# Fitting a helical minibinder to a Streptomyces protein

The starting design is a 90-residue minibinder with three helices, the first and third of which make most of its contacts. Its target is a helicase associated domain-containing protein from Streptomyces lydicus, possibly just one domain of it.

Target sequence: MIWEHRDAAWQRNLKALAAYQRQHGDTLVPQRYEHGGIRLGAWVSQMRAKYAAGALPSQRIADLEQAGMVWRHDEHWLRKRALSAAASWHRQHGNLDMPSSTRHEGVALGAWLARQRRAHAAGELPGNIVDALTRLGMVWQPPPRKKPDRTAVDRARREKAWERGYSAAQKYASEHGHLRVPDGLWSDGLRLDAWLSRQRAARRAGNLPDERIAALSALGIRW

Starting binder: EDFDLNDVEDRNDFFELKFDKLKEILKEILEGLKDGDMDDDEGKDSLKKLRKILKKLKKAMKALGVADNLSVYEEDVRNLIDIIEDYIDN

Folding the sequences together gives this model.
């Protein structure tokens, strides 16, 4: 392998990493990520492994760090990014209200804020962090989640959902001769194991109609 | 699929596939709770099962004694657990 060929490949991968950092705000490249014919995720994985083994020359370490590589994602690093993302969100929305699944500026911001709320409730959050988030509109005790209203429309939707689950159970029983569904099994767009567990819980609570009990019993459900 | 967990690329592929599945499961549970397809008790039970799986996966990553790419996936596990605990506590 010629020296220029190896140098060109290094520079190409390094540029791809820098571009990823600019677009995503970090270098947490998924293993299978590819862009422009470059398997960047696999390459970054190799670089992190070489760094951990002490097998990466210091100039290459410096190049990777200049492209945005971070070797250790500790709490100090995350806090700085999360506070910046929170400030960005507040600038856009005037608050810090978001679902806990929200990602913003490359940060799992909703999850991070939920963690801060739990630490605050436990008396474990440093006062300077409490002050910073409070200035950005943090609600430390958010209201309970709204539960769906049980209107006639919601009853029709629940009946349709039951029919979907029953159809999936019927298909499974037809194909396997039983309803011993493995944990985590998806069928027809639903978790069939979870749906069956819900039917068992409803029966125990006296909330499952006799016709549904009979239908599932005929399929071989074990109560 | 067979994975050699002593091989760094196989380890990373294994954990990425597991996290992709777990993210999808969490998404479906949360959508079911939002849509009213699942009541709060069912949702909490499903989320507790998912949390248990995530904690086992975190323990498996630590037992492999492993490199920086697994620390990236450890952050993903922590974020998923935070989302679950937010729902359970709220």

On binder helix 1, E16 hydrogen-bonds to the backbone of target Q31 and R32, and joins D20 in pairing with that arginine. On helix 3, D82 forms salt bridges with target R115 and R118. All structures and binding effects here are computed, and none has been tested in the laboratory. Each trial modifies the baseline, the best design so far.

## Trial 1: K49N and R78K

These substitutions reduce predicted binding. Binder R78 forms a salt bridge with target E75 while lying beside the positive target R115. Lysine loses the bridge but keeps the like-charge neighbour, a plausible cost. Binder position 49, on helix 2, has no lasting contact in either form.

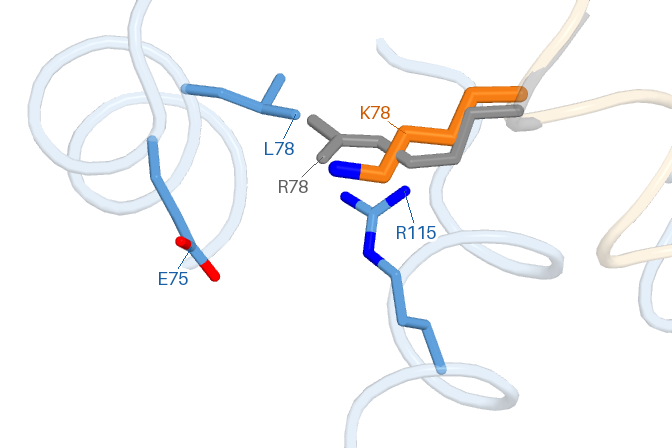
Binder R78K, with the old side chain in gray, the new one in orange, and target E75, L78 and R115 in blue. Throughout, dashed lines are the polar contacts of just the one model drawn; the discussion ignores those that don't recur across predictions.

## Trial 2: E28D and R78L

The modelled interaction gets weaker. Binder E28 rests against target W186, which the shorter aspartate apparently cannot reach. Leucine at binder position 78 gives up the bridge to target E75 and only grazes R115. Either loss could matter.

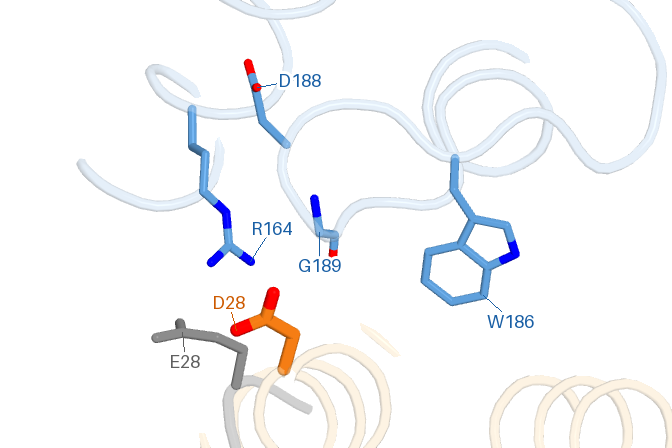
Binder E28D with target R164, W186, D188 and G189.

## Trial 3: V8T, V72Q and N79Q

Predicted binding is essentially unchanged, so the starting design stays. Both glutamines keep their predecessors' contacts, binder Q72 with target L28 and binder Q79 with target A108 and A111. V8T loses only a faint touch. Elsewhere, a new salt bridge from binder D68 to target R72 may offset packing lost near the end of helix 3.

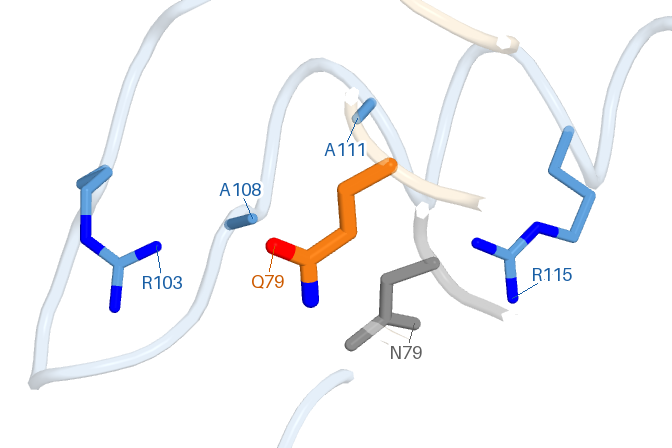
Binder N79Q with target R103, A108, A111 and R115.

## Trial 4: D2N, E16I and D68S

The modelled interface improves, and all three substitutions carry forward. Binder I16 trades glutamate's hydrogen bonds and salt bridge for packing against target Q31 and S45. The binder shifts, letting its D13 hydrogen-bond to target S45. Binder position 2 has no lasting contact and position 68 remains marginal. The new seating may explain the gain, but no substitution is isolated.

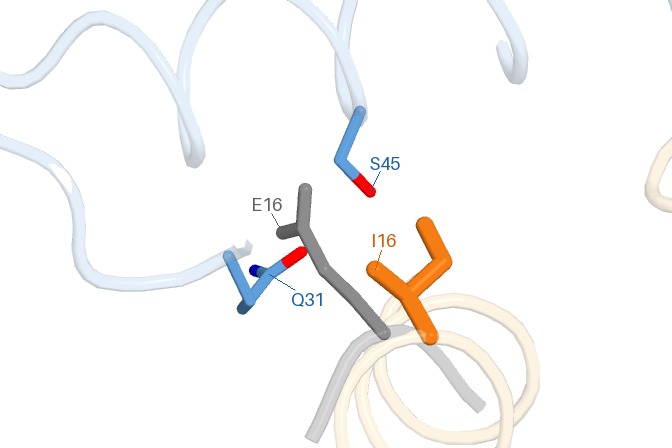
Binder E16I with target Q31 and S45, the old binder superimposed on the new pose.

## Trial 5: N12L and K27E

This pair reduces predicted binding. Binder position 12 only brushes the target before and after, and position 27 has no stable partner. The cost may be indirect: as the binder moves, its D13 loses the bond to target S45 and its L17 leaves target Q31 and R32.

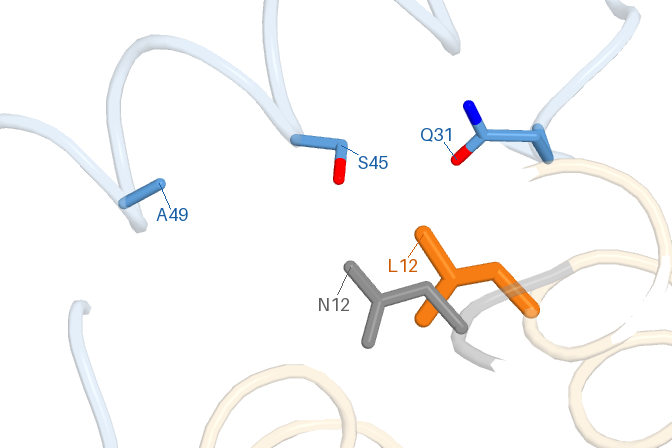
Binder N12L with target Q31, S45 and A49.

## Trial 6: E75W, N79V and D86H

The modelled interface deteriorates sharply, and the binder cannot be placed reliably. In the baseline, binder E75 and N79 hold target R115 through a salt bridge and a hydrogen bond, while binder D86 bonds to target S100. Tryptophan and valine lack the side-chain oxygens that suit this arginine, which probably contributes.

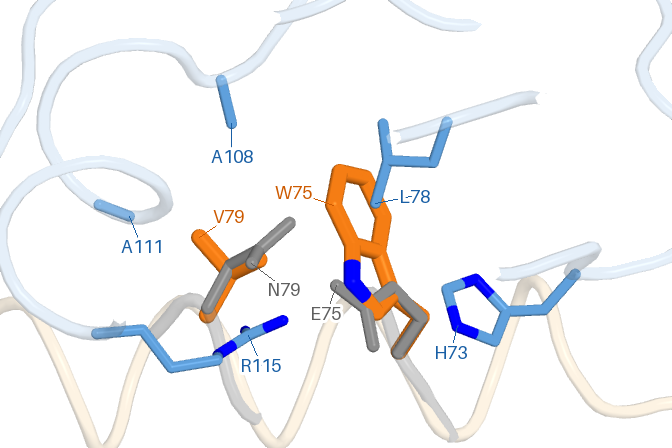
Binder E75W and N79V overlaid on the earlier pose, with target H73, L78, A108, A111 and R115.

## Trial 7: L17A, Y73L and N90K

Predicted binding is greatly reduced. The smaller side chains lose the packing of binder L17 against target Q31 and R32, and of binder Y73 against target L28 and R48. The pose changes, and new contacts, including a backbone hydrogen bond between binder K90 and target K147, apparently cannot compensate.

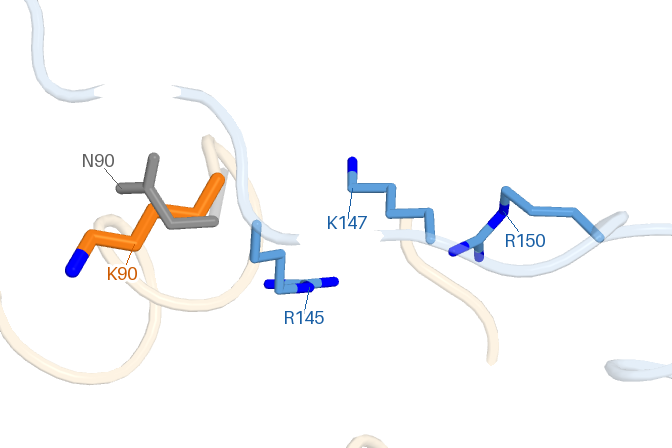
Binder N90K with target R145, K147 and R150.

## Trial 8: E42G, R78F and E85Q

The modelled interaction gets much weaker, leaving no dependable arrangement to inspect. E85Q removes the charge that pairs with target R118, and glycine may loosen binder helix 2. R78F removes a positive charge beside target R115, but any benefit is lost in this combination.

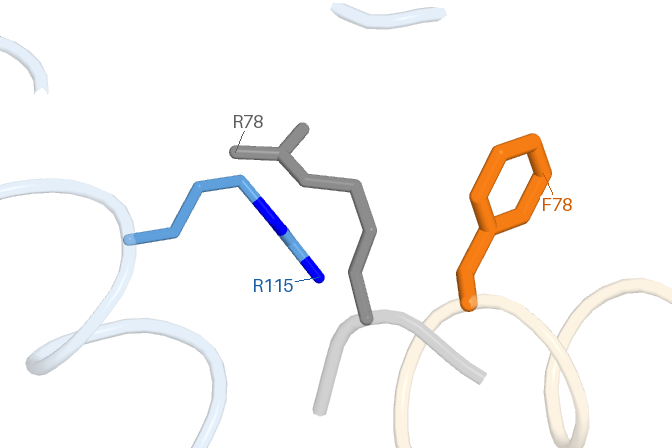
Binder R78F with target R115.

## Trial 9: N12L and D82A

Predicted binding is improved, making this the baseline. Binder A82 gives up salt bridges to target R115 and R118 but still nestles against A111 and R115. In the shifted pose, binder K58 pairs with target E75, and binder Y73 bonds to the backbone of target Q31. Binder L12 merely skims target S45. Since N12L also appears in the weaker trial 5, D82A is the likelier contributor, though neither is tested alone.

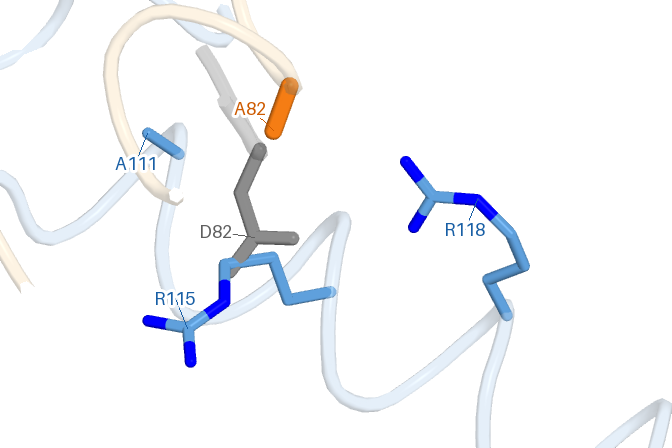
Binder D82A with target A111, R115 and R118.

## Trial 10: E31L and D37T

These leave predicted binding about the same and are not kept. In the binder loop after helix 1, T37 stays against target R198 but loses aspartate's salt bridge, while binder L31 gains a slight touch on that arginine. The bridge appears dispensable here.

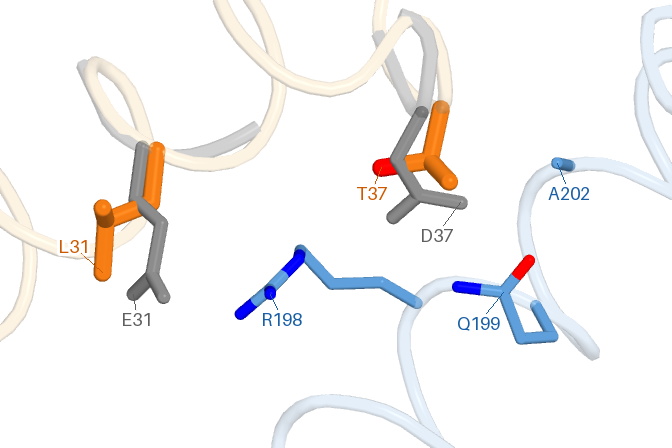
Binder D37T and E31L with target R198, Q199 and A202, the old binder superimposed on the new pose.

## Trial 11: D13S and E31F

The modelled interaction gets stronger, and both substitutions are kept. Binder E31 has no stable partner, whereas F31 lies against target W186, a reasonable match between aromatic rings. Binder position 13 remains peripheral. Helix 1 also settles against target A49, K50 and A53, so the gain may extend beyond the ring contact.

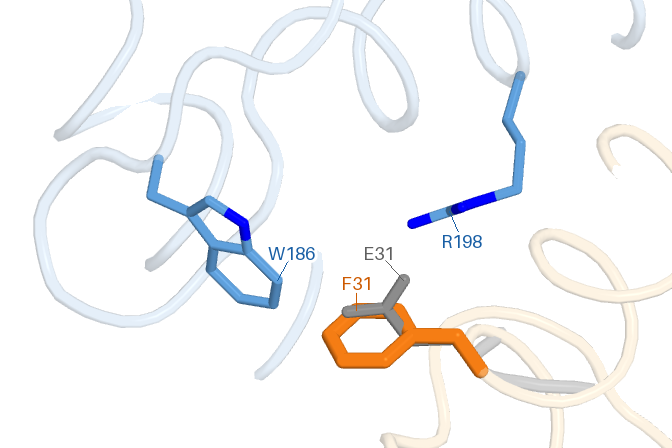
Binder E31F with target W186 and R198.

## Trial 12: G36Y, V72E and N79L

Predicted binding is strongly reduced, and the binder's placement becomes uncertain. Tyrosine may crowd the binder loop where G36 approaches target R157, R158 and A161. V72E puts a charge where valine meets target H73, and N79L removes the amide that bonds to target R115.

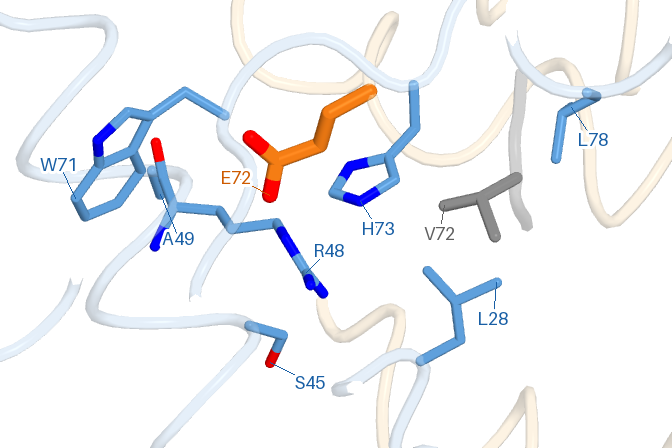
Binder V72E overlaid on the earlier pose, with target residues including L28, R48, W71 and H73.

## Trial 13: E9D, L12N and S68D

The modelled interface deteriorates. Shortening binder E9 loses its salt bridge to target K50, and binder positions 9 and 12 both stop packing against target A49. Binder position 68 stays marginal, so a looser start to helix 1 seems the likelier cause.

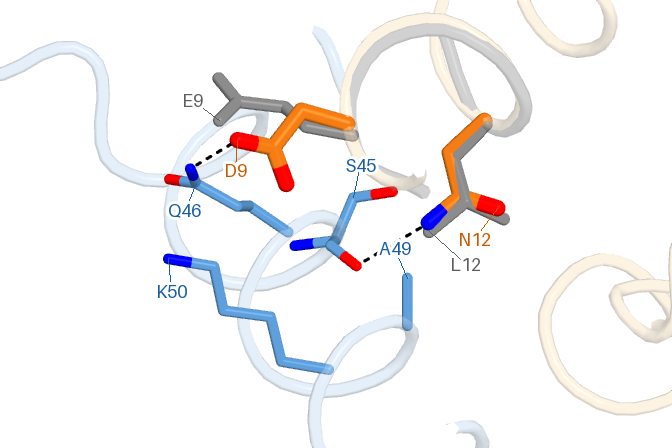
Binder E9D and L12N with target S45, Q46, A49 and K50, the old binder superimposed on the new pose.

## Trial 14: K23S, L33F and R78Y

The modelled interaction gets far weaker, with no trustworthy placement. Binder K23 and L33 have little or no target contact, while binder R78 lies along target R115. A ring may fit poorly there, as trial 8 also suggests, but the contacts do not settle the cause.

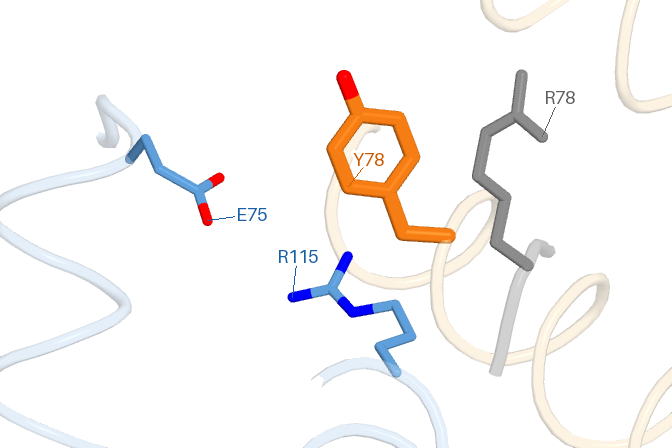
Binder R78Y with target E75 and R115.

## Trial 15: L12A, E42H and R78V

Together these reduce predicted binding. Binder A12 retains only a trace of leucine's contact with target A49, and binder H42 loses a salt bridge to target R158. Binder V78 keeps touching target R115 without the like charge, but any relief seems outweighed as the binder shifts and its E9 loses the bridge to target K50.

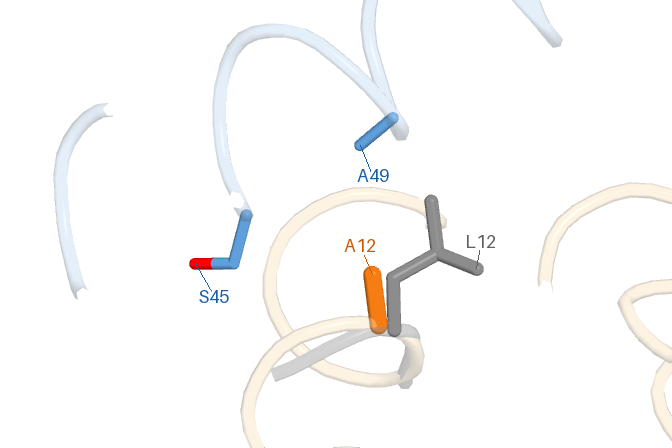
Binder L12A with target S45 and A49, the old binder superimposed on the new pose.

## Trial 16: I16E, E24R and A67E

The modelled interface improves, and all three join the baseline. Binder E16 trades isoleucine's contact with target S45 for its original backbone hydrogen bonds to target Q31 and R32 and its salt bridge to R32. E24R gives up a bridge to that same arginine, and binder position 67 has no lasting contact. Glutamate leaves in one improving trial and returns in another, so its value may depend on the surrounding sequence.

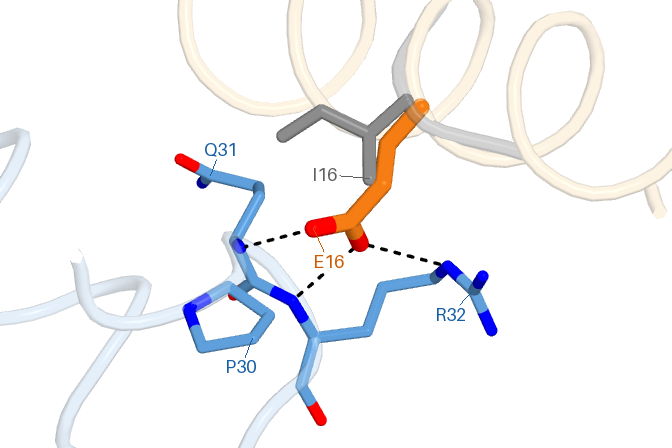
Binder I16E with target P30, Q31 and R32, the old binder superimposed on the new pose.

## Trial 17: G36A and A82I

Predicted binding is greatly reduced, and no reliable pose emerges. Binder A82 sits against target A111 and R115, where branched isoleucine may not fit. Alternatively, the binder loop may need the backbone freedom of G36.

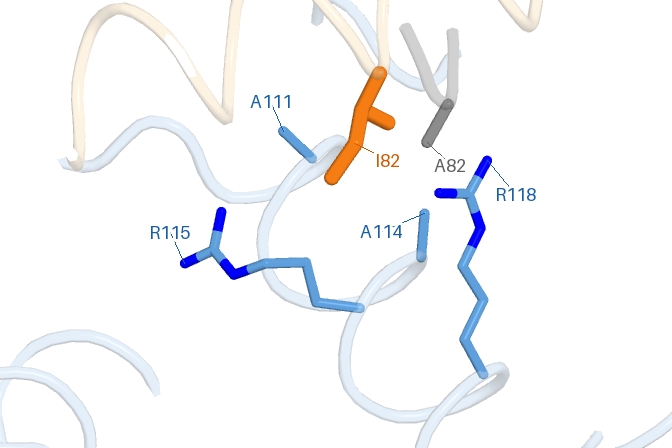
Binder A82I with target A111, A114, R115 and R118.

## The final design

The best design comes from trial 16, with a confidently modelled interface and predicted binding much improved over the start. It carries D2N, N12L, D13S, E24R, E31F, A67E, D68S and D82A.

Final binder: ENFDLNDVEDRLSFFELKFDKLKRILKEILFGLKDGDMDDDEGKDSLKKLRKILKKLKKAMKALGVESNLSVYEEDVRNLIAIIEDYIDN

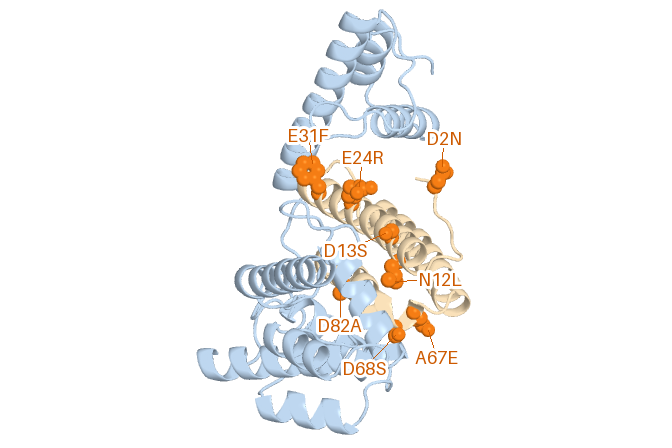
The final complex, with the target pale blue, the binder pale orange and side chains that differ from the start as orange spheres.

## What this target wants

The predictions favor acidic and polar groups placed against the target's arginines, supported by close packing. On helix 1, binder E16, L17 and D20 gather around target R32, and binder L12 meets target Q31. Phenylalanine at binder position 31 arrives in an improving trial, although its contact with target W186 is not among the final ones.

On helix 3, they favor an acid at binder position 75 and an amide at 79 for target R115, and acids at 85 and 86 for target R118 and S100. Binder V72 supplies nonpolar packing against target L28 and H73, binder Y73 reaches the target backbone, and a small alanine suits binder position 82.

The predictions disfavor trimming binder L17 or Y73, making position 79 hydrophobic, placing isoleucine at 82, and replacing G36. Every variant that replaces binder R78 also fares worse, despite its like-charge neighbour. Because these substitutions all come in groups, each preference remains an inference.